# Mutating a nanobody against an X8 domain-containing protein

Our target is an X8 domain-containing protein: MTKYSISSIFILISMLNAGGENFNFANGMITMENPDSWCIAKPSASLEELNYNLIHACITHSCSMIEKDGDCYEPDTLYSHASRAMNRFYADHGKDEFFCNTFFRNSGLIVLSDPSYGSCKYD

Our starting nanobody, numbered sequentially rather than by an antibody scheme, is: QVQLQESGGGSVQAGGSLKLSCAASGRTFSILAMGWFRQAPGQDREFVATILFTGSTYYADSVKGRFTISRDNAKNTGYLQMNSLKPEDTAVYYCAASLRLSLDSTDRADYWGQGTQVTVSS

Folding the sequences together gives this model.
């Protein structure tokens, strides 16, 4: 009889590492070095957090893509606009986790599926 | 909270000019859009102009080319320069502010001023 519980866990972890470039498990965290990641606002982010994030993401960069006539104006919601601006900021800073999590006061969320839609392309 | 106070209203003859001011106080850092709406007697409040924190501006078709919106972020003050005024511009003008990146309808306004009367005589 084979003891699968520990071996199954190690096999799953190995398959995750084989499917992802540099997945690491440190302090219960998964870290990413793959350019196929994006930053968006957490679904739970408050109006105040989204407002803060949008302003600070746009301080040093043009945010014309989320204004009227921009490719990411629709949907016209603070959540969508903040997420798109946060993602540009994140991408412009080398997709370093700090520029999605700590910089946005832990209201950012790193995702592994491309959140682009219609004409709105995330970086 | 944010408080808005309008000034600069008054009476002027057709073809004249007025400049409205809207001073914001309180948590003004959080304002993403400032704008102006107007309400004639018996009418709904209608959009006039908005300016975003980025400097981008938008106008109602009825005022394009005649009105100019601006803001001074250091003074937390928005302005509406109204030129070539017409009798149909007569209304109470309301300053509005939004915590969102749009302020083209009343449902997007999070804060309102008390209004200032503008009267344009023939």
């Amino acid at each position: 009889m084979t003891k699968y519980s520990i071996s199954s866990i190690f096999i799953l972890i190995s398959m995750l590492n084989a499917g992802g470039e540099n997945f690491n498990f440190a302090n219960g965290m998964i870290t990413m070095e793959n350019p196929d990641s994006w930053c968006i606002a957490k679904p739970s982010a408050s109006l105040e957090e989204l407002n803060y994030n949008l302003i600070h993401a746009c301080i040093t960069h043009s945010c014309s893509m989320i204004e009227k006539d921009g490719d990411c104006y629709e949907p016209d919601t603070l959540y969508s606009h903040a997420s798109r601006a946060m993602n540009r900021f994140y991408a412009d800073h080398g997709k370093d986790e700090f520029f999605c999590n700590t910089f946005f006061r832990n209201s950012g969320l790193i995702v592994l599926s491309d959140p682009s839609y219609g004409s709105c392309k995330y970086d | 909270q944010v408080q808005l106070q309008e000034s600069g209203g008054g009476s002027v003859q057709a073809g004249g000019s007025l400049k409205l001011s809207c001073a914001a106080s309180g948590r003004t850092f959080s304002i993403l859009a400032m704008g102006w709406f107007r309400q004639a007697p018996g009418q709904d409040r209608e959009f006039v102009a908005t300016i975003l924190f980025t400097g981008s501006t938008y106008y109602a078709d009825s005022v394009k080319g005649r009105f100019t919106i601006s803001r001074d972020n250091a003074k937390n003050t928005g302005y509406l320069q109204m030129n070539s005024l017409k009798p149909e511009d007569t209304a109470v003008y309301y300053c509005a502010a939004s915590l969102r990146l749009s302020l083209d309808s009343t449902d997007r306004a999070d804060y309102w001023g008390q209004g200032t009367q503008v009267t344009v005589s023939s």

Every structure here, and every gain, loss or tie, is computed rather than measured.

## L99Y

We begin in the nanobody's CDR3 loop. By the model's reckoning, the L99Y variant is a far weaker binder than the starting design. Leu99 only grazes the target's Asn51 and Leu78, yet with tyrosine the nanobody has no reliable placement. Perhaps the ring crowds the loop, but such light contacts cannot tell us.

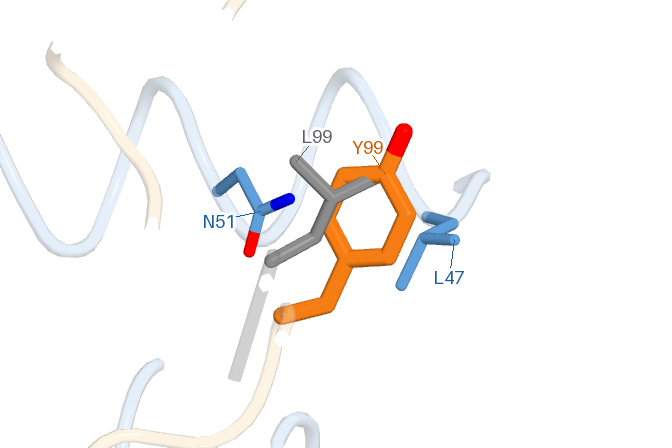
L99Y, with the old side chain in gray, the new one in orange, and the target's Leu47 and Asn51 in blue. Throughout, dashed lines are the polar contacts of just the one model drawn; the text goes by what most predictions agree on, which may be fewer bonds.

## L101Y

It would seem that L101Y, also in CDR3, leaves predicted affinity lower. Leu101 rests against the target's Ile66, one aliphatic side chain on another. The variant's position is uncertain, so we can only suspect that a larger, flatter side chain fits less well.

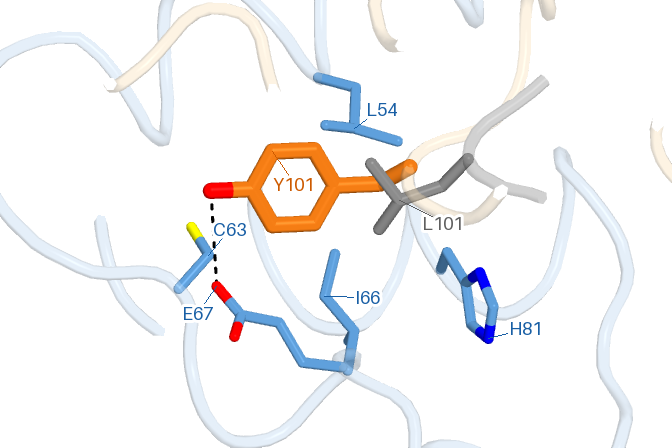
L101Y among target residues including Leu54, Ile66 and His81.

## L101D

Note that L101D is expected to weaken the complex greatly. No dependable structure emerges, but aspartate would bring a charge to the target's Ile66, and stripping water from a charge is costly. We keep leucine.

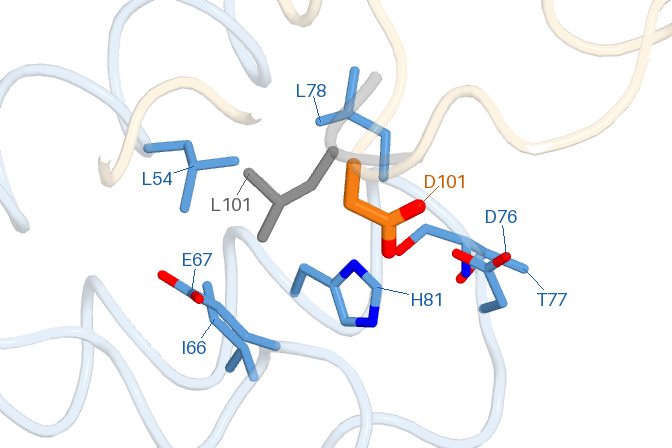
L101D laid onto the earlier design's pose, with target residues including Leu54, Ile66, Asp76 and His81.

## F53W

If we introduce F53W in CDR2, what we see is much looser predicted binding. Phe53 lies against Ile55 and Cys58, on a helical part of the target. Tryptophan is aromatic too, but may be too bulky; the model cannot settle on how this variant sits.

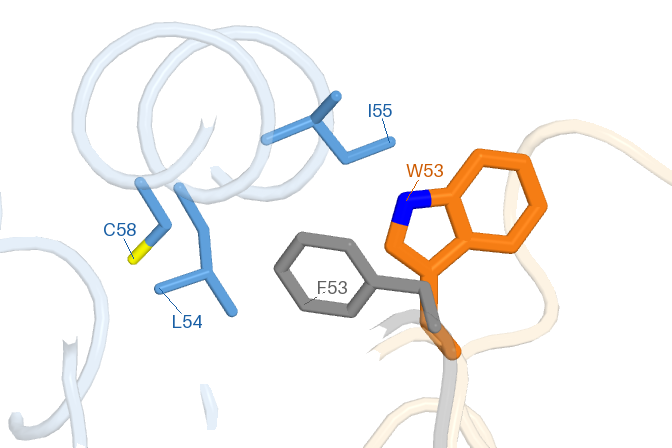
F53W beside the target's Leu54, Ile55 and Cys58.

## F29M

By the model's reckoning, F29M in CDR1 makes a stronger binder than the starting design. Phe29 just brushes the target's Ile55, and methionine brushes Asn51 and Ile55. A flexible side chain may let the loop settle more comfortably, though these faint contacts do not explain the gain. We carry F29M forward.

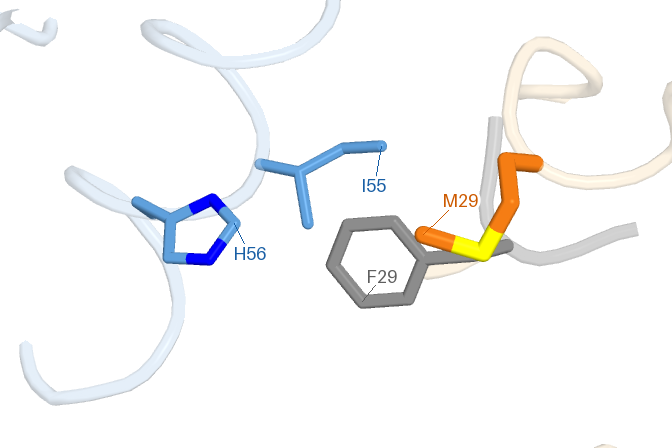
F29M near the target's Ile55 and His56.

## D104F

It would seem that D104F in CDR3 leaves predicted affinity higher. Asp104 forms a salt bridge with the target's Lys68, and phenylalanine leans on that same lysine instead, while the nanobody's Leu101 loses contact with the target's His81.

Why might giving up a salt bridge pay? Exposed charge pairs compete with water and often contribute little, whereas lysine's long hydrocarbon stem offers a ring some surface to cover. D104F joins the best design so far.

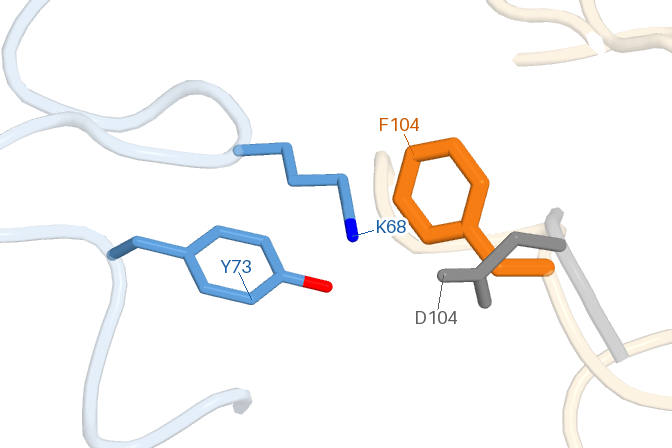
D104F with the target's Lys68 and Tyr73.

## R108D

Note that R108D, a charge reversal in CDR3, is expected to strengthen the complex. Locally, this looks unpromising: Arg108 has a salt bridge with the target's Asp76, and aspartate puts a like charge nearby.

But look at the rest of the nanobody. Its Arg100 trades a hydrogen bond to the backbone of Asp76 for a salt bridge with that residue. Its Leu101 regains the target's His81, although its Tyr58 loses a hydrogen bond to the target's Glu67. Plausibly, this rearrangement outweighs the repulsion. We carry R108D forward with F29M and D104F.

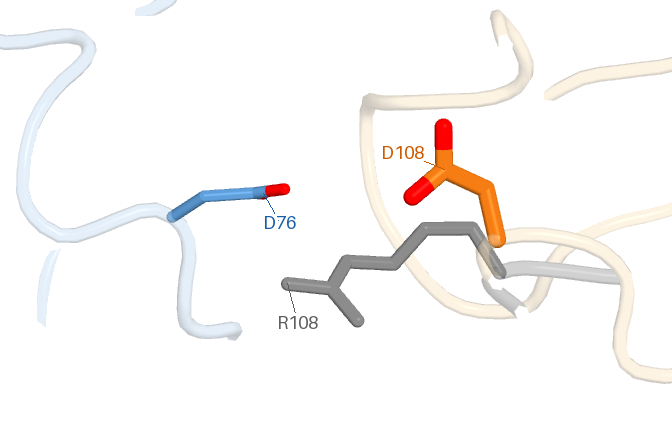
R108D and the target's Asp76.

## F104D

If we introduce F104D, restoring the original residue, we see looser predicted binding than in the best design so far. The salt bridge to the target's Lys68 returns in place of the ring's packing. So the preference for phenylalanine holds with either arginine or aspartate at nanobody position 108, and Phe104 stays.

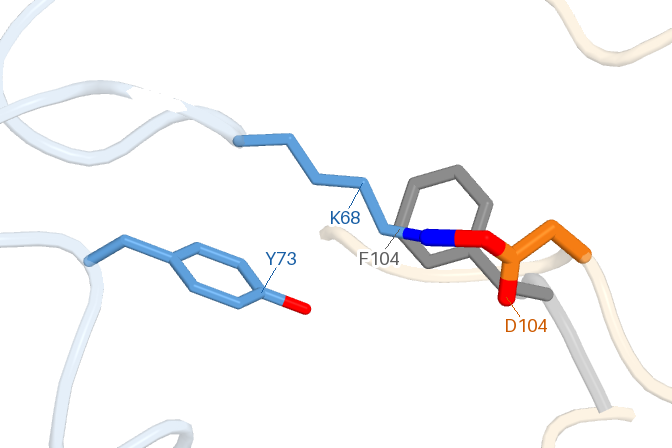
F104D with the target's Lys68 and Tyr73.

## F53Y

By the model's reckoning, the F53Y variant is a far weaker binder than the best design so far. By this round, Phe53 covers the target's Leu54, Ile55 and Cys58. Tyrosine adds a hydrogen bond to the Leu54 backbone but lets go of Cys58, and the nanobody's Leu101 loses the target's His81. Accommodating the hydroxyl apparently costs more in packing than the new bond repays.

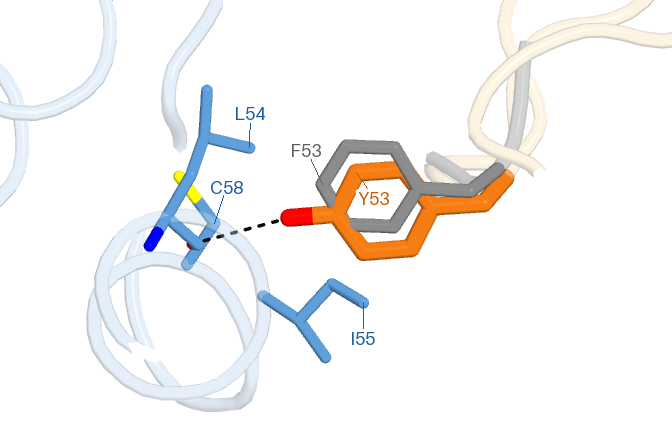
F53Y beside the target's Leu54, Ile55 and Cys58.

## R100T

It would seem that R100T in CDR3 leaves predicted affinity much lower. Short, neutral threonine cannot replace arginine's salt bridge to the target's Asp76, and it finds no lasting contact of its own. Over in CDR1, Arg27 also loses its salt bridge with the target's Glu48. Both losses probably matter.

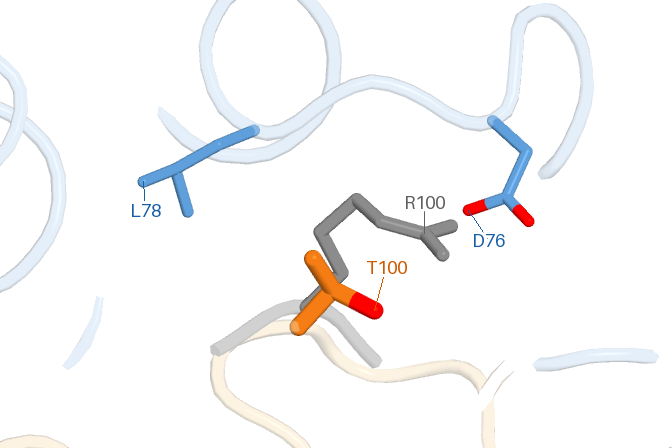
R100T near the target's Asp76 and Leu78.

## F53W on the current design

Note that F53W is again expected to weaken the complex greatly, and this time we have contacts to read. Tryptophan keeps the target's Ile55 and Cys58 but loses Leu54, and the nanobody's Leu101 comes away from the target's His81. The larger ring seems to disturb packing beyond its own site.

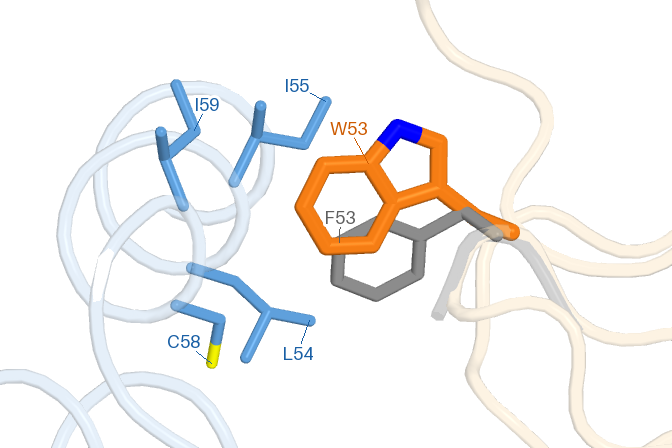
F53W with the target's Leu54, Ile55, Cys58 and Ile59.

## R100Y

If we introduce R100Y, what we see is much looser modelled binding. Tyrosine is large and can form hydrogen bonds, but it lacks the positive charge that pairs Arg100 with the target's Asp76. That is a likely cause, though we have no trustworthy structure to check.

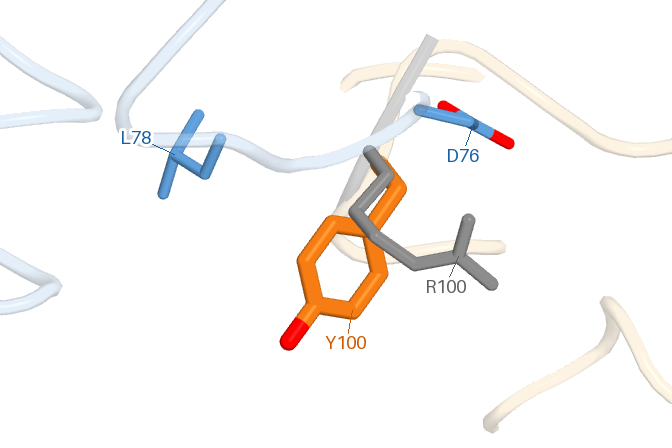
R100Y near the target's Asp76 and Leu78.

## S102D

By the model's reckoning, S102D in CDR3 gives a far weaker binder than the best design so far. Ser102 forms a hydrogen bond with the target's Asp76. The variant cannot be placed with confidence, but swapping a hydroxyl for a carboxylate would presumably turn that bond into a repulsion. An acid near Asp76 is accepted at nanobody position 108, but not here.

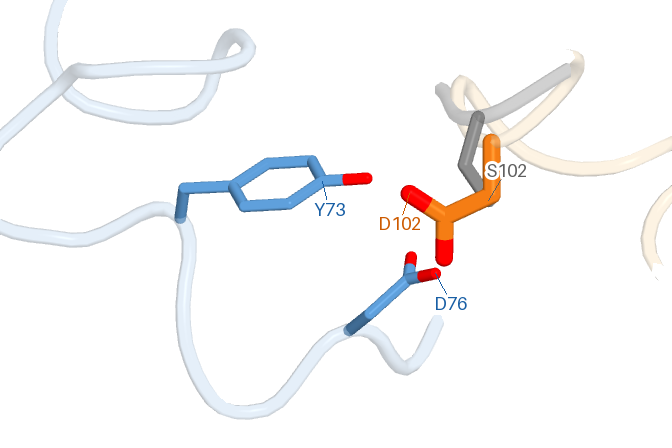
S102D laid onto the earlier design's pose, with the target's Tyr73 and Asp76.

## R100P

It would seem that R100P leaves computed affinity far lower, with no clear arrangement for the complex. Proline may distort the loop, but threonine and tyrosine fare badly here too. The simplest shared explanation is that none can form arginine's salt bridge to the target's Asp76.

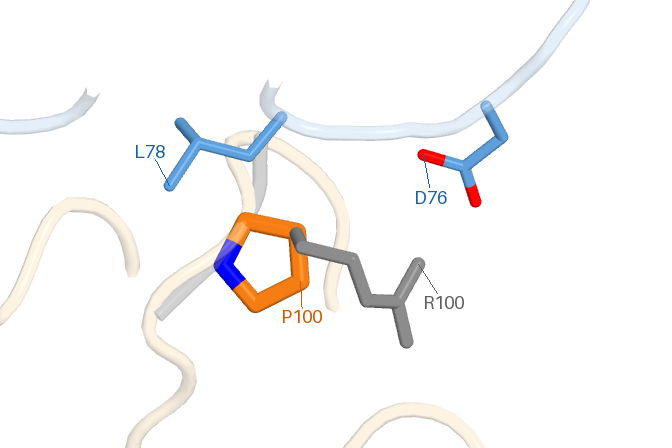
R100P laid onto the earlier design's pose, with the target's Asp76 and Leu78.

## L101Q

Note that L101Q is expected to weaken the complex severely. In the best design so far, Leu101 nestles among the target's Leu54, Ile66 and His81. Glutamine is roughly similar in size but ends in a polar amide, which probably suits this largely nonpolar patch poorly. Where the variant sits remains unresolved.

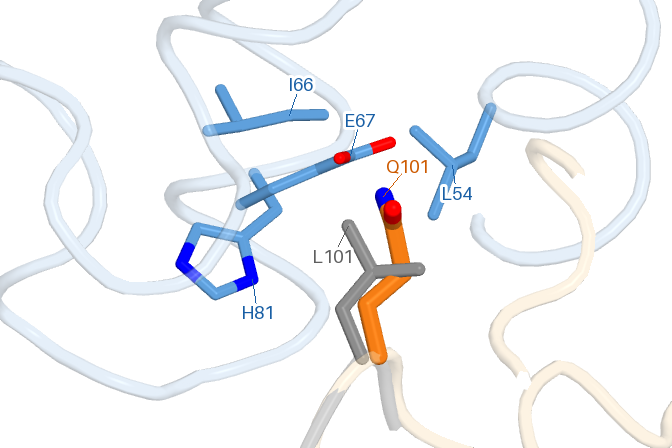
L101Q laid onto the earlier design's pose, with the target's Leu54, Ile66, Glu67 and His81.

## M29S

If we introduce M29S, what we see is roughly steady predicted binding. Serine, like methionine, only skims the target's Asn51 and Ile55. Since such different side chains do about equally well, the earlier gain may owe more to removing phenylalanine than to adding methionine. We stay with Met29.

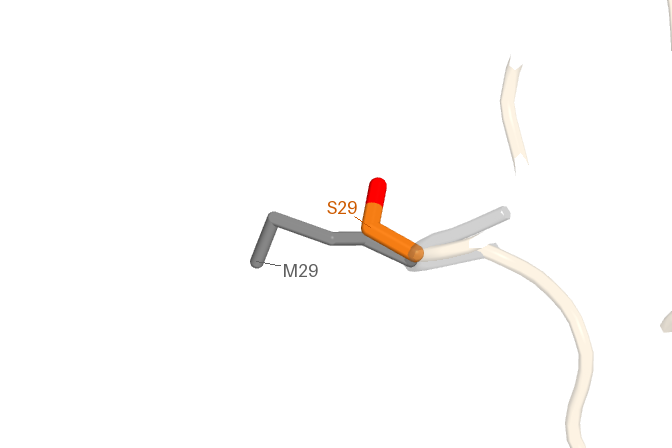
M29S, with no target residue close enough to be drawn.

## L101E

By the model's reckoning, the L101E variant binds far more weakly than the best design so far. We get no convincing placement, but glutamate would put a charge where leucine meets the target's Leu54, Ile66 and His81. Since neutral glutamine also does badly, the trouble is probably polarity in general.

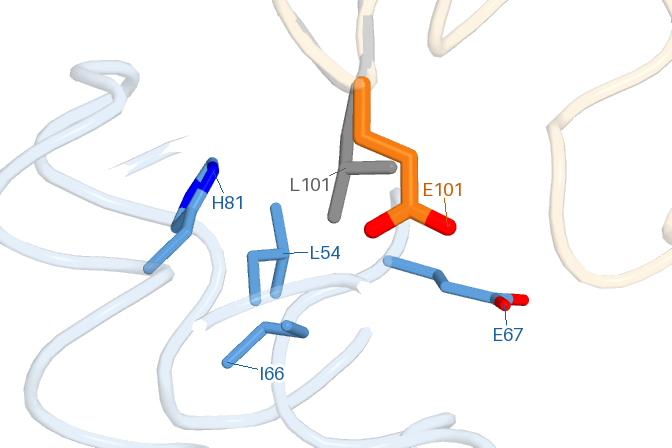
L101E laid onto the earlier design's pose, with the target's Leu54, Ile66, Glu67 and His81.

## F53L

It would seem that F53L leaves predicted affinity much lower. Leucine holds on to the target's Leu54 and Ile55 but exchanges Cys58 for Asn51, and the nanobody shifts. Its Met29 now presses against the target's Leu47 and Glu48 and makes a backbone hydrogen bond to Asn51.

Meanwhile, the rest of CDR1 pays: Arg27 loses its salt bridge to the target's Glu48, Ser30 its backbone hydrogen bond to Asn51, and Leu32 its contact with Ile55. Phenylalanine's shape may therefore help position the whole nanobody.

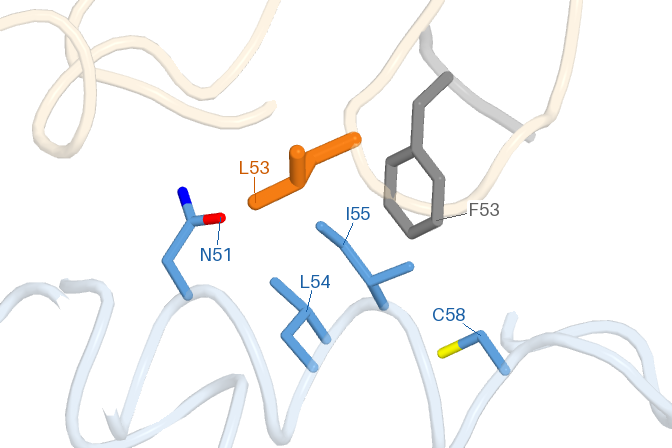
F53L with the target's Asn51, Leu54, Ile55 and Cys58.

## F29M, D104F and R108D together

The best design overall carries F29M, D104F and R108D. It is predicted to bind far better than the starting nanobody, and its interface is modelled with confidence.

Here is its sequence: QVQLQESGGGSVQAGGSLKLSCAASGRTMSILAMGWFRQAPGQDREFVATILFTGSTYYADSVKGRFTISRDNAKNTGYLQMNSLKPEDTAVYYCAASLRLSLFSTDDADYWGQGTQVTVSS

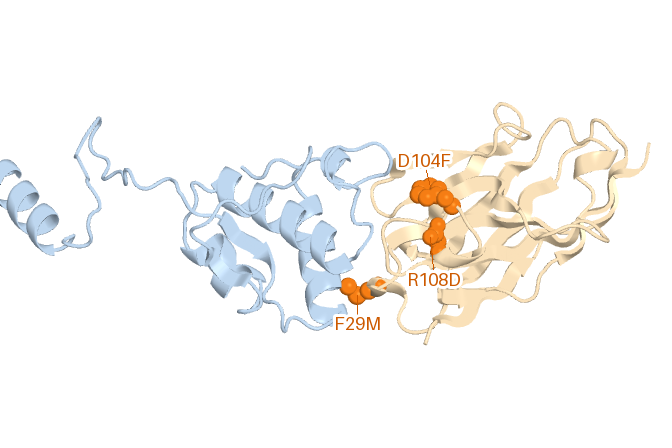
The whole final complex, with the target in pale blue, the nanobody in pale orange, and the side chains from F29M, D104F and R108D as orange spheres.

So what does this target want from a binder? The predictions favor closely fitted hydrophobic side chains against its helices: phenylalanine at nanobody position 53 for the target's Leu54, Ile55 and Cys58, and leucine at 101 for its Leu54, Ile66 and His81. On the target's loops, they favor arginine at 100 and serine at 102 to engage Asp76, and phenylalanine over aspartate at 104 to lie along Lys68. Aspartate beats arginine at 108, perhaps indirectly through Arg100, while methionine and serine serve about equally at 29.

Around these lie modelled contacts whose nanobody residues are never mutated here. In CDR1, Arg27, Ser30 and Leu32 meet the target's Glu48, Asn51 and Ile55, respectively. In CDR2, Leu52, Thr54 and Ser56 gather around the target's Glu67, and Tyr58 rests on its Lys68.

As for what to avoid in the nanobody, the predictions argue against resizing the side chain at 53 or adding a hydroxyl to it, putting polar or charged residues at 101, removing the arginine at 100, and placing aspartate at 102 or tyrosine at 99. They also favor judging each mutation across the whole interface, because a new hydrogen bond or salt bridge can come with a loss of packing that seems to matter more.